User: The target is a eukaryotic non-specific serine/threonine protein kinase, possibly just one domain: MIEGRMHDEKVDLWSLGVLCYEFLVGKPPFETNTYQETYQRISRVEYTFPDFVTEGARDLISRLLLHNPSQRSTLREVLKHPWITANSSKPNCQKGKESTSKQS

The starting binder is a nanobody: QVKLEESGGGLVQAGGSLRLSCAASGSTAYLFPEGWFRQAPGKEREFVADISILYGGPYYADSVKGRFTIYRDNYKNTVYLQMNSLKPEDTAVYYCNALDYYILYHYWGQGTQVTVSS

The two are predicted to dock like this:
């Protein structure tokens, strides 16, 4: 059984933020070892960026990972974001695949 | 491995009560049970109730509002559906839905039968 729950646009944009963070950092933004702490971090939107994440990427991700759906960027706003437009004009634009692979 | 453990279904007379529970576990601490859907024979699966980190809640379908209550226990990673004043039209298989906040994927339980006799 694989039927997903119906998504609205705002949930899909949260998922884009999680994916962007994970591609850049190499691990997800709210990672902990317990359901209780992970729940708390997600509900409070508690995460940090390593020093190597650029200001453009931080700005985009911060506009996607917001608890209040009305405050999250719309899909239209995401497509116009400077970090997206600068990178999406290239044939193989990837949101930090190579740049996050690893300082460890 | 994702695991959804549903319980609390069964046979009950009209006007009675049942409490469904769904405990979620996976390889990471990102999987949370968030709600319930149901499917009666010959009908499409329909929303019953949820309580979600992203969507908020609790929210209820009109057909169950005032009779059903959804709540969660974060320490047990479990969501409950208290079903009161049950009617024959509530007869269905009830499916737990959980969201994995890392991959943003919905998992479904195997379903638990609720049968309300008149």
């Amino acid at each position: 059984m694989i039927e997903g729950r119906m998504h609205d646009e705002k949930v899909d944009l949260w998922s884009l933020g999680v994916l962007c963070y994970e591609f850049l950092v190499g691990k997800p933004p709210f990672e902990t070892n317990t359901y209780q702490e992970t729940y708390q971090r997600i509900s409070r939107v508690e995460y940090t960026f390593p020093d190597f994440v650029t200001e453009g990427a931080r700005d985009l991700i911060s506009r996607l990972l917001l608890h209040n759906p009305s405050q999250r960027s719309t899909l239209r706003e995401v497509l116009k974001h400077p970090w997206i437009t600068a990178n999406s004009s290239k044939p193989n634009c990837q949101k930090g695949k190579e740049s996050t692979s690893k300082q460890s | 491995q994702v695991k959804l453990e549903e319980s609390g279904g069964g046979l009950v007379q009209a006007g009675g009560s049942l409490r469904l529970s769904c405990a979620a576990s996976g390889s990471t601490a990102y999987l949370f049970p968030e709600g319930w859907f149901r499917q009666a024979p010959g009908k499409e699966r329909e929303f019953v109730a949820d309580i979600s980190i992203l969507y908020g809640g609790p929210y209820y379908a009109d057909s169950v509002k005032g009779r059903f209550t959804i709540y969660r226990d974060n320490y047990k990673n479990t969501v409950y559906l208290q079903m009161n004043s049950l009617k024959p039209e509530d007869t269905a298989v009830y499916y737990c839905n959980a969201l994995d906040y890392y991959i943003l994927y919905h998992y479904w339980g195997q379903g638990t039968q609720v049968t309300v006799s008149s």

Where do they meet?

Reply: With each chain numbered sequentially, the binder's CDR1 lies against a target loop around P28 and a helix bearing Y35, T38 and Y39. CDR2 and CDR3 reach target W14, I42 and their neighbours. All structures and outcomes here are computed, with no experiment to confirm them. Each variant is built on and compared with the template, the best design so far.

User: Binder F32 rests against target Y35, T38 and Y39. What does F32R do?

Reply: Predicted binding is weaker, and the variant has no reliable pose. A charged side chain probably suits this largely aromatic patch less well than a phenyl ring.

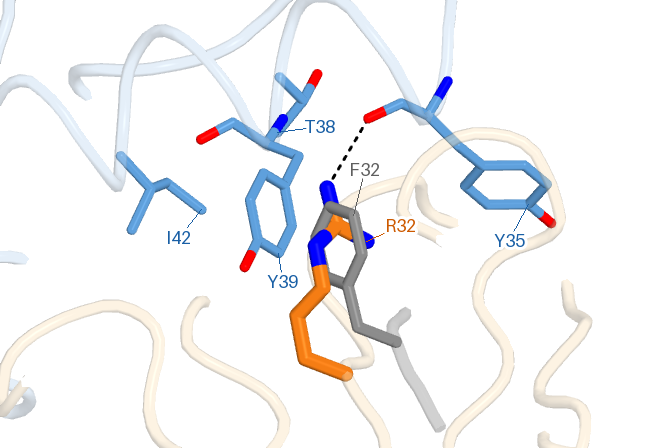
F32R is shown with the old side chain gray, the new one orange, and target Y35, T38, Y39 and I42 blue. Dashes in these pictures mark polar contacts in a single prediction; the text counts only contacts that most of the models share.

User: What about F32P, at the same patch?

Reply: It comes out behind in the prediction, again without a dependable pose. Proline lacks the phenyl ring's reach and may distort CDR1. F32 stays.

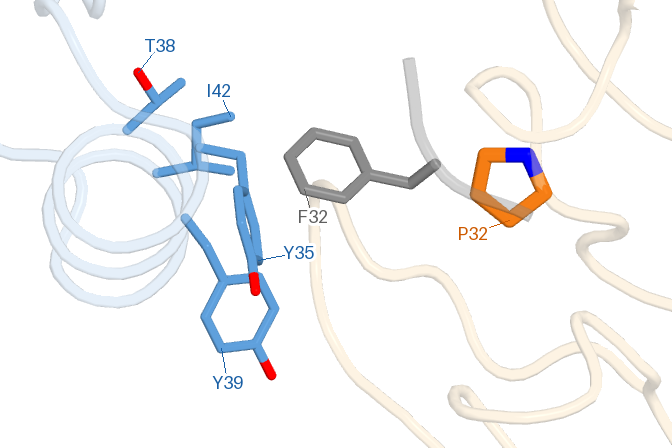
F32P appears beside target Y35, T38, Y39 and I42.

User: Binder E34 forms a salt bridge with target R5, and L104 touches target W14 and S15. How does E34D+L104G fare?

Reply: Predicted binding is about the same, so neither mutation is kept. The pose shifts, D34 has no stable partner, and the G104 backbone hydrogen-bonds to target S15. The salt bridge may be dispensable, or its loss offset.

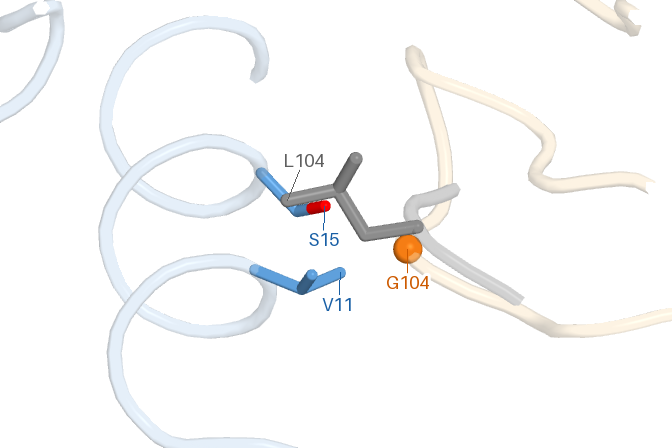
L104G is shown near target V11 and S15, with the old binder laid onto the new pose.

User: Binder L31 only grazes target Y35. What happens with L31G?

Reply: It comes out level in the prediction and is not adopted. The leucine seems to add little, though the variant's pose is uncertain.

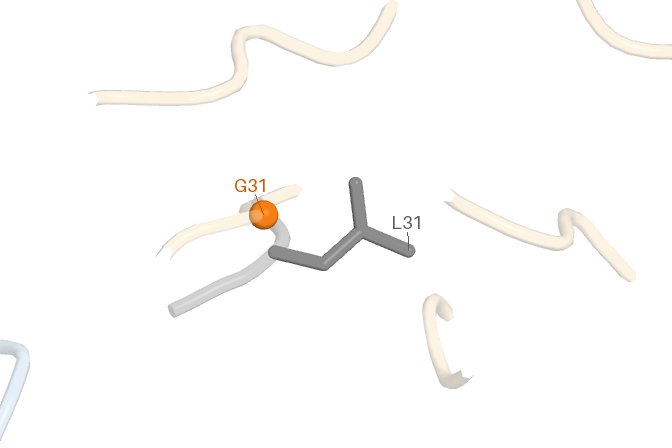
L31G is shown with no target residue close enough to draw.

User: In CDR2, L54 lies against target V11 and W14. And L54I?

Reply: Predicted binding hardly changes, and the template stands. Isoleucine keeps only the contact with target W14, suggesting that touching V11 matters little here.

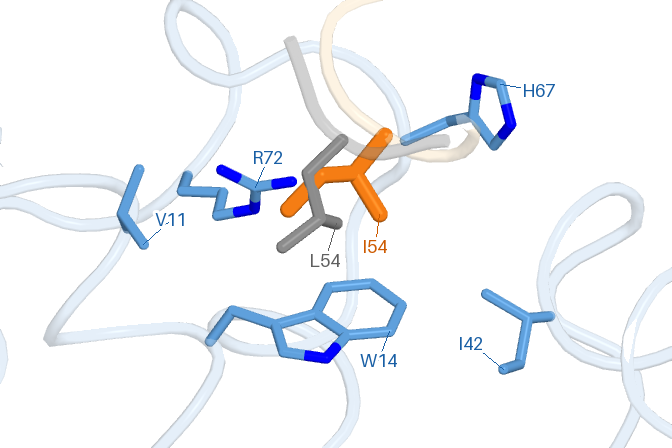
L54I sits among target V11, W14, I42, H67 and R72.

User: Binder G26 makes a backbone hydrogen bond to target Y35. What follows from G26S?

Reply: The variant is predicted to bind about as tightly, so G26 remains. Serine preserves the bond, as expected for one made through the backbone.

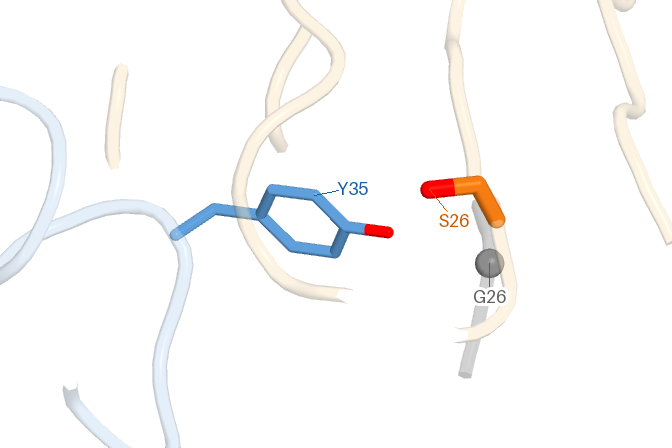
G26S appears next to target Y35.

User: What about L31M+L104W, changing the leucine that brushes target Y35 and the one on target W14 and S15?

Reply: The prediction is essentially a tie, and neither is retained. M31 makes no lasting contact, while W104 lies on target V11 and W14. Binder L54 gains target I42, but G26 and A29 lose contacts with target Y35, so gains and losses may cancel.

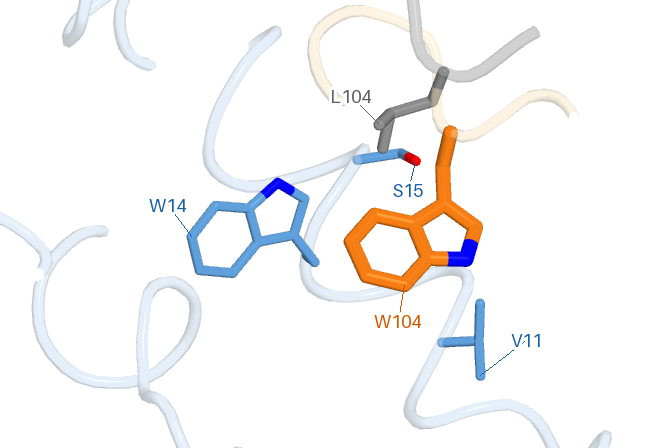
L104W is drawn with target V11, W14 and S15.

User: Binder I53 touches target Y39, I42 and S43, with a backbone hydrogen bond to H67. Binder Y101 also meets target I42. What does I53T+Y101S give?

Reply: It is predicted to bind more weakly and is dropped. No trustworthy pose emerges. Smaller polar side chains probably cover target I42 poorly, though neither mutation can be singled out.

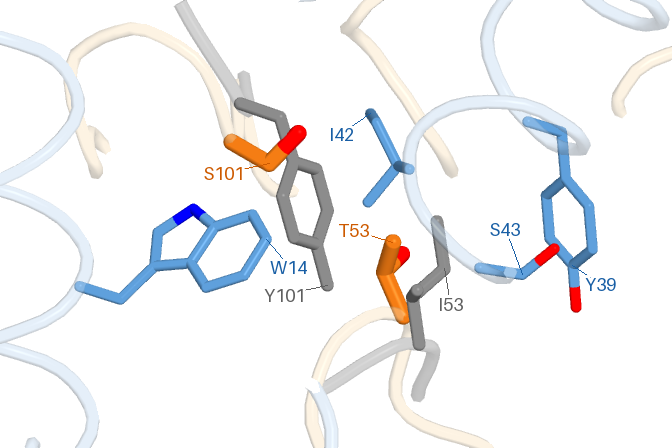
I53T+Y101S is laid onto the earlier pose beside target W14, Y39, I42 and S43.

User: Binder S52 just skims target R5. How about S52A?

Reply: Predicted binding is much the same, leaving the template unchanged. A52 has no consistent partner, and binder F37 picks up target I2 and E3 without evident benefit. The serine hydroxyl seems unimportant.

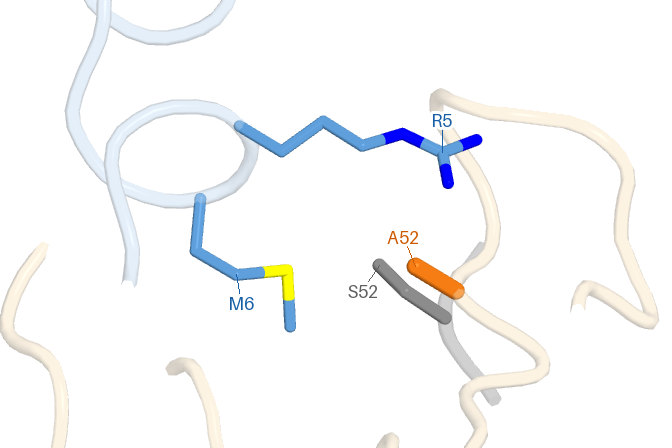
S52A is shown near target R5 and M6.

User: What does L54H do to the leucine site on target V11 and W14?

Reply: Predicted binding is stronger, and this becomes the template. H54 still lies on target W14 and adds a hydrogen bond to target R72. Binder F32 also gains target I42, and binder Y101 gains target W14. Histidine probably fits because its compact ring can both pack and hydrogen-bond, whereas leucine and isoleucine only pack.

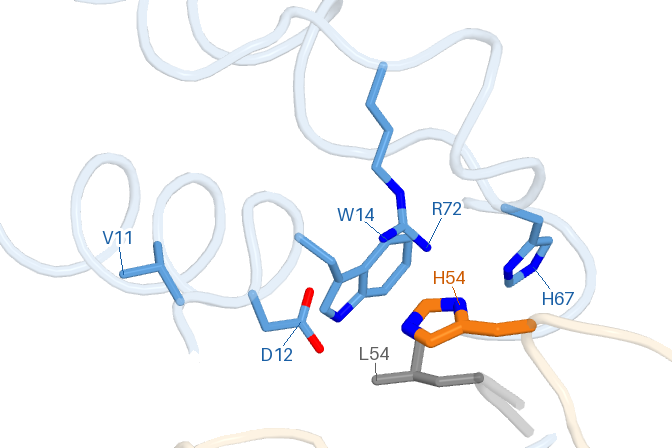
L54H is surrounded by target V11, D12, W14, H67 and R72.

User: Binder A29 sits against target T34 and Y35, while I103 lightly touches target S15. What of A29D+I103W?

Reply: It falls far behind in the prediction and is discarded, with no reliable pose. Burying an aspartate could be costly, or tryptophan could crowd the interface, but their effects cannot be separated.

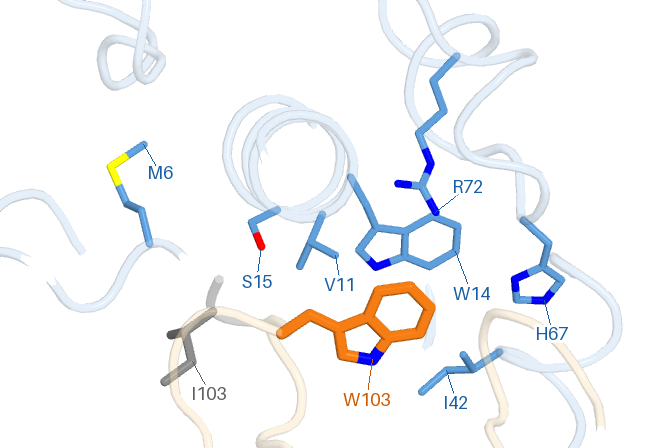
I103W is shown with target residues including V11, W14, S15 and I42.

User: Binder G26 has its backbone bond to target Y35, and Y55 now rests on target P69. How does G26Y+Y55A compare?

Reply: It is predicted to bind more weakly, so the template holds. Y26 only brushes target Y35, and A55 has no stable partner. Binder T28 and A29 also lose contact with target Y35. Binder Y30 trades a hydrogen bond to target P29 for one to F30, and binder Y102 gains one to target S15. Tyrosine may push CDR1 out of place where the small serine does not, although Y55A could contribute.

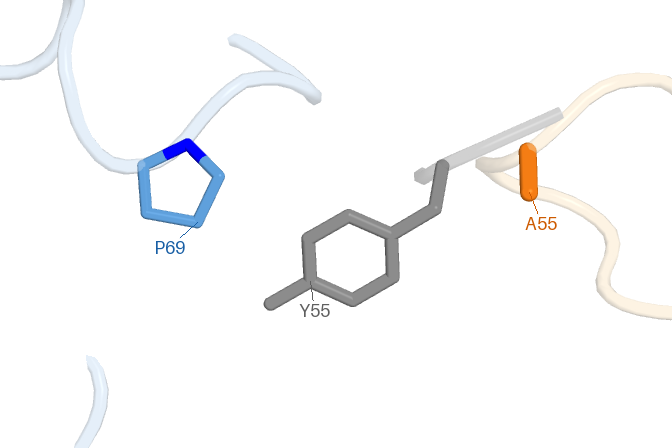
Y55A is shown beside target P69.

User: Binder Y101 contacts target W14 and I42. What happens with Y101E?

Reply: Predicted binding is weaker, so Y101 stays. The pose is uncertain, but a carboxylate is probably a poor substitute for an aromatic ring against these hydrophobic residues.

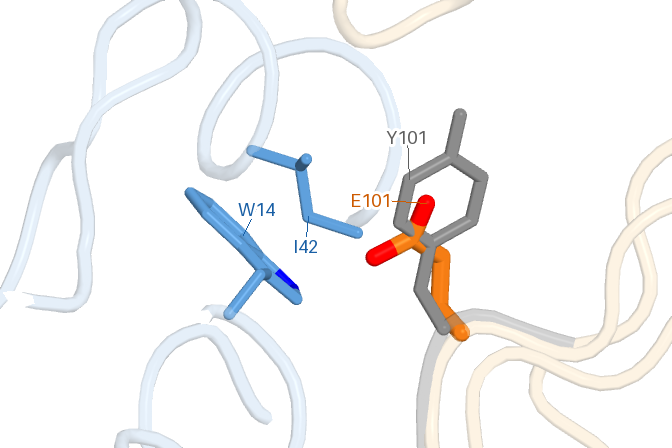
Y101E is laid onto the earlier pose near target W14 and I42.

User: What about A29L, replacing the alanine on target T34 and Y35?

Reply: It comes out ahead in the prediction and joins L54H in the template. L29 keeps both contacts and extends to target N33, while binder Y30 gains target T38. The longer nonpolar side chain likely covers surface that alanine cannot reach.

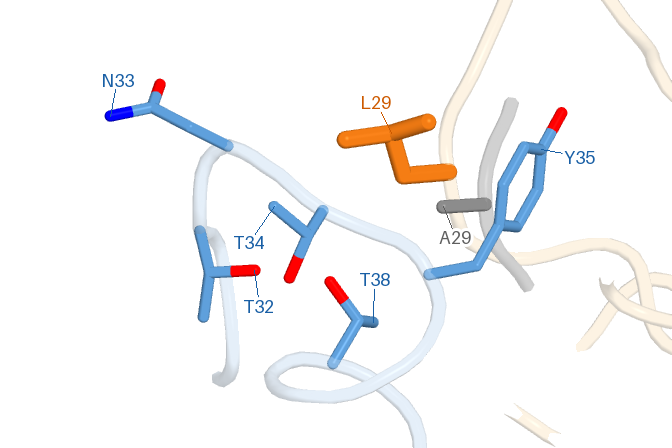
A29L appears with target T32, N33, T34, Y35 and T38.

User: In CDR2, Y59 has no consistent target partner, and in CDR3, I103 grazes target S15. What does Y59H+I103N do?

Reply: The variant is predicted to bind more tightly, and both mutations are carried forward. H59 still has no regular partner and N103 still just grazes target S15, so the contacts do not explain the gain or show which mutation matters.

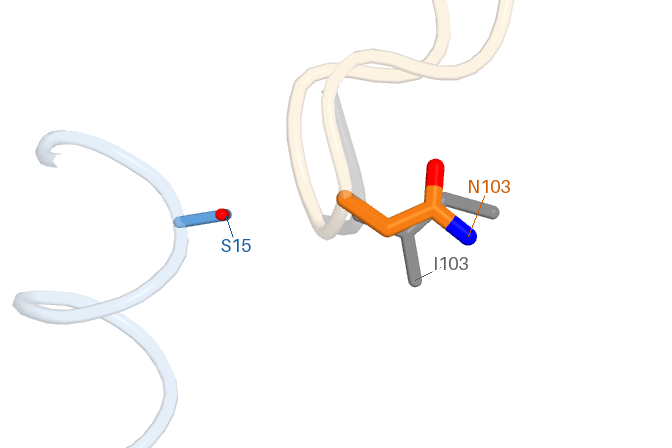
I103N is drawn next to target S15.

User: Binder Y55 lies on target P69, and L104 now touches target D12 and W14. What comes of Y55L+L104G?

Reply: Predicted binding is stronger, making this the new template. L55 makes no lasting contact, and the G104 backbone hydrogen-bonds to target S15. Glycine may let CDR3 settle closer. However, the same bond forms in E34D+L104G with no net gain, so glycine alone cannot take the credit.

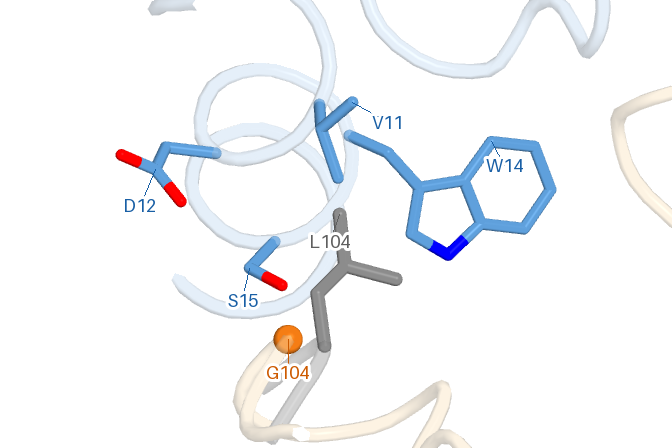
L104G is shown with target V11, D12, W14 and S15.

User: Binder H54 now sits against target W14 and H67 and hydrogen-bonds to target H67 and R72. Binder N103 skims target S15. How does H54L+N103I fare?

Reply: This double reversion comes out behind in the prediction and is not kept. L54 returns to target V11 and W14 without either hydrogen bond, I103 still skims target S15, and binder L99 picks up target V11. Losing the histidine's bonds is a plausible cause, given the result for L54H alone, but N103I may share in it.

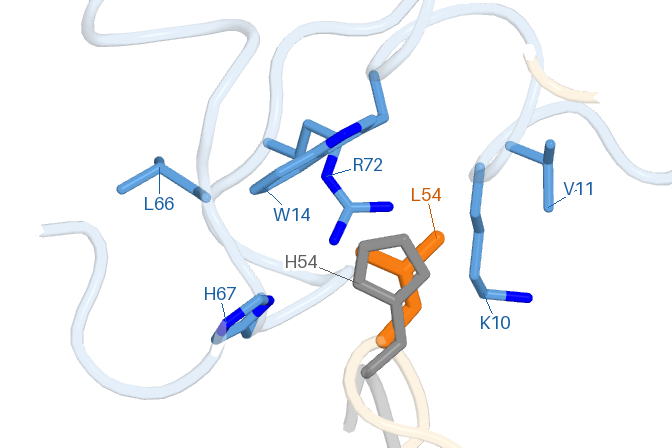
H54L sits among target K10, V11, W14, L66, H67 and R72.

User: In CDR2, D50 pairs with target R5 in the starting design but has no stable target contact in the template. And D50S?

Reply: Predicted binding is much weaker, with no dependable pose, so D50 remains. Its contacts do not account for this. The aspartate may help hold the binder's loops in shape.

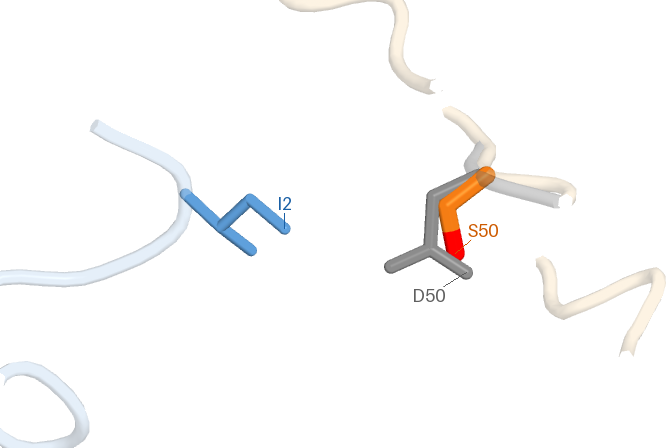
D50S is laid onto the earlier pose near target I2.

User: Binder L29 covers target N33, T34 and Y35, while H54 engages target W14, H67 and R72. What does L29A+H54Y give?

Reply: It is predicted to bind far more weakly and is rejected. A29 no longer reaches target N33, and Y54 rests on target V11 and W14 without the histidine's hydrogen bonds. Tyrosine may be too long to make them. Both losses probably contribute, in unknown shares.

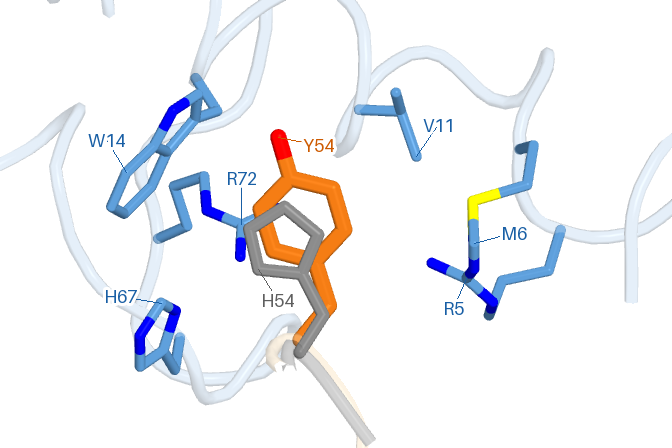
H54Y is shown with target residues including V11, W14, H67 and R72.

User: Which design is best overall?

Reply: The one carrying A29L+L54H+Y55L+Y59H+I103N+L104G, which is predicted to bind far more tightly than the start. Its sequence is: QVKLEESGGGLVQAGGSLRLSCAASGSTLYLFPEGWFRQAPGKEREFVADISIHLGGPHYADSVKGRFTIYRDNYKNTVYLQMNSLKPEDTAVYYCNALDYYNGYHYWGQGTQVTVSS

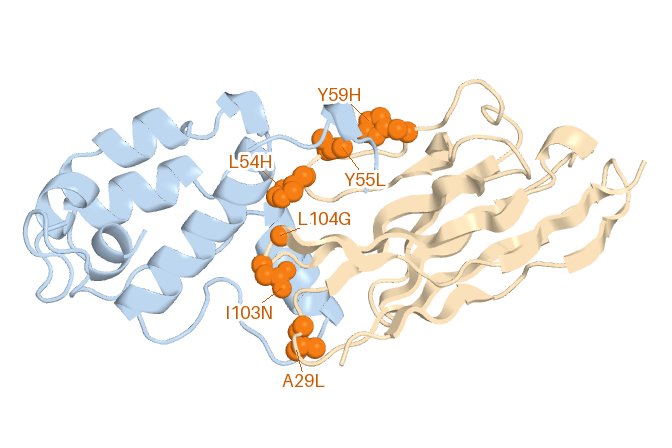
The whole final complex is shown with the target pale blue, the binder pale orange and the side chains that differ from the start as orange spheres.

User: What does this target want from a binder?

Reply: The predictions favor nonpolar and aromatic cover along the target helix from Y35 to S43. Binder F32, I53 and Y101 supply it, and a leucine at binder position 29 extends it to target N33. At binder position 54 they favor histidine, which lies on target W14 and hydrogen-bonds to target H67 and R72. Small residues at binder position 26 preserve the backbone bond to target Y35, and glycine at 104 allows one to target S15. Binder Y30 and Y102 cover target P28, with Y102 also hydrogen-bonding to target E22, though no variant tests either.

The predictions disfavor arginine or proline at binder position 32, glutamate at 101, and serine in place of D50 despite its lack of steady contact. From paired mutations only, and so less certainly, they also argue against small polar residues at 53 and 101, aspartate at 29, and large aromatics at 26, 54 or 103.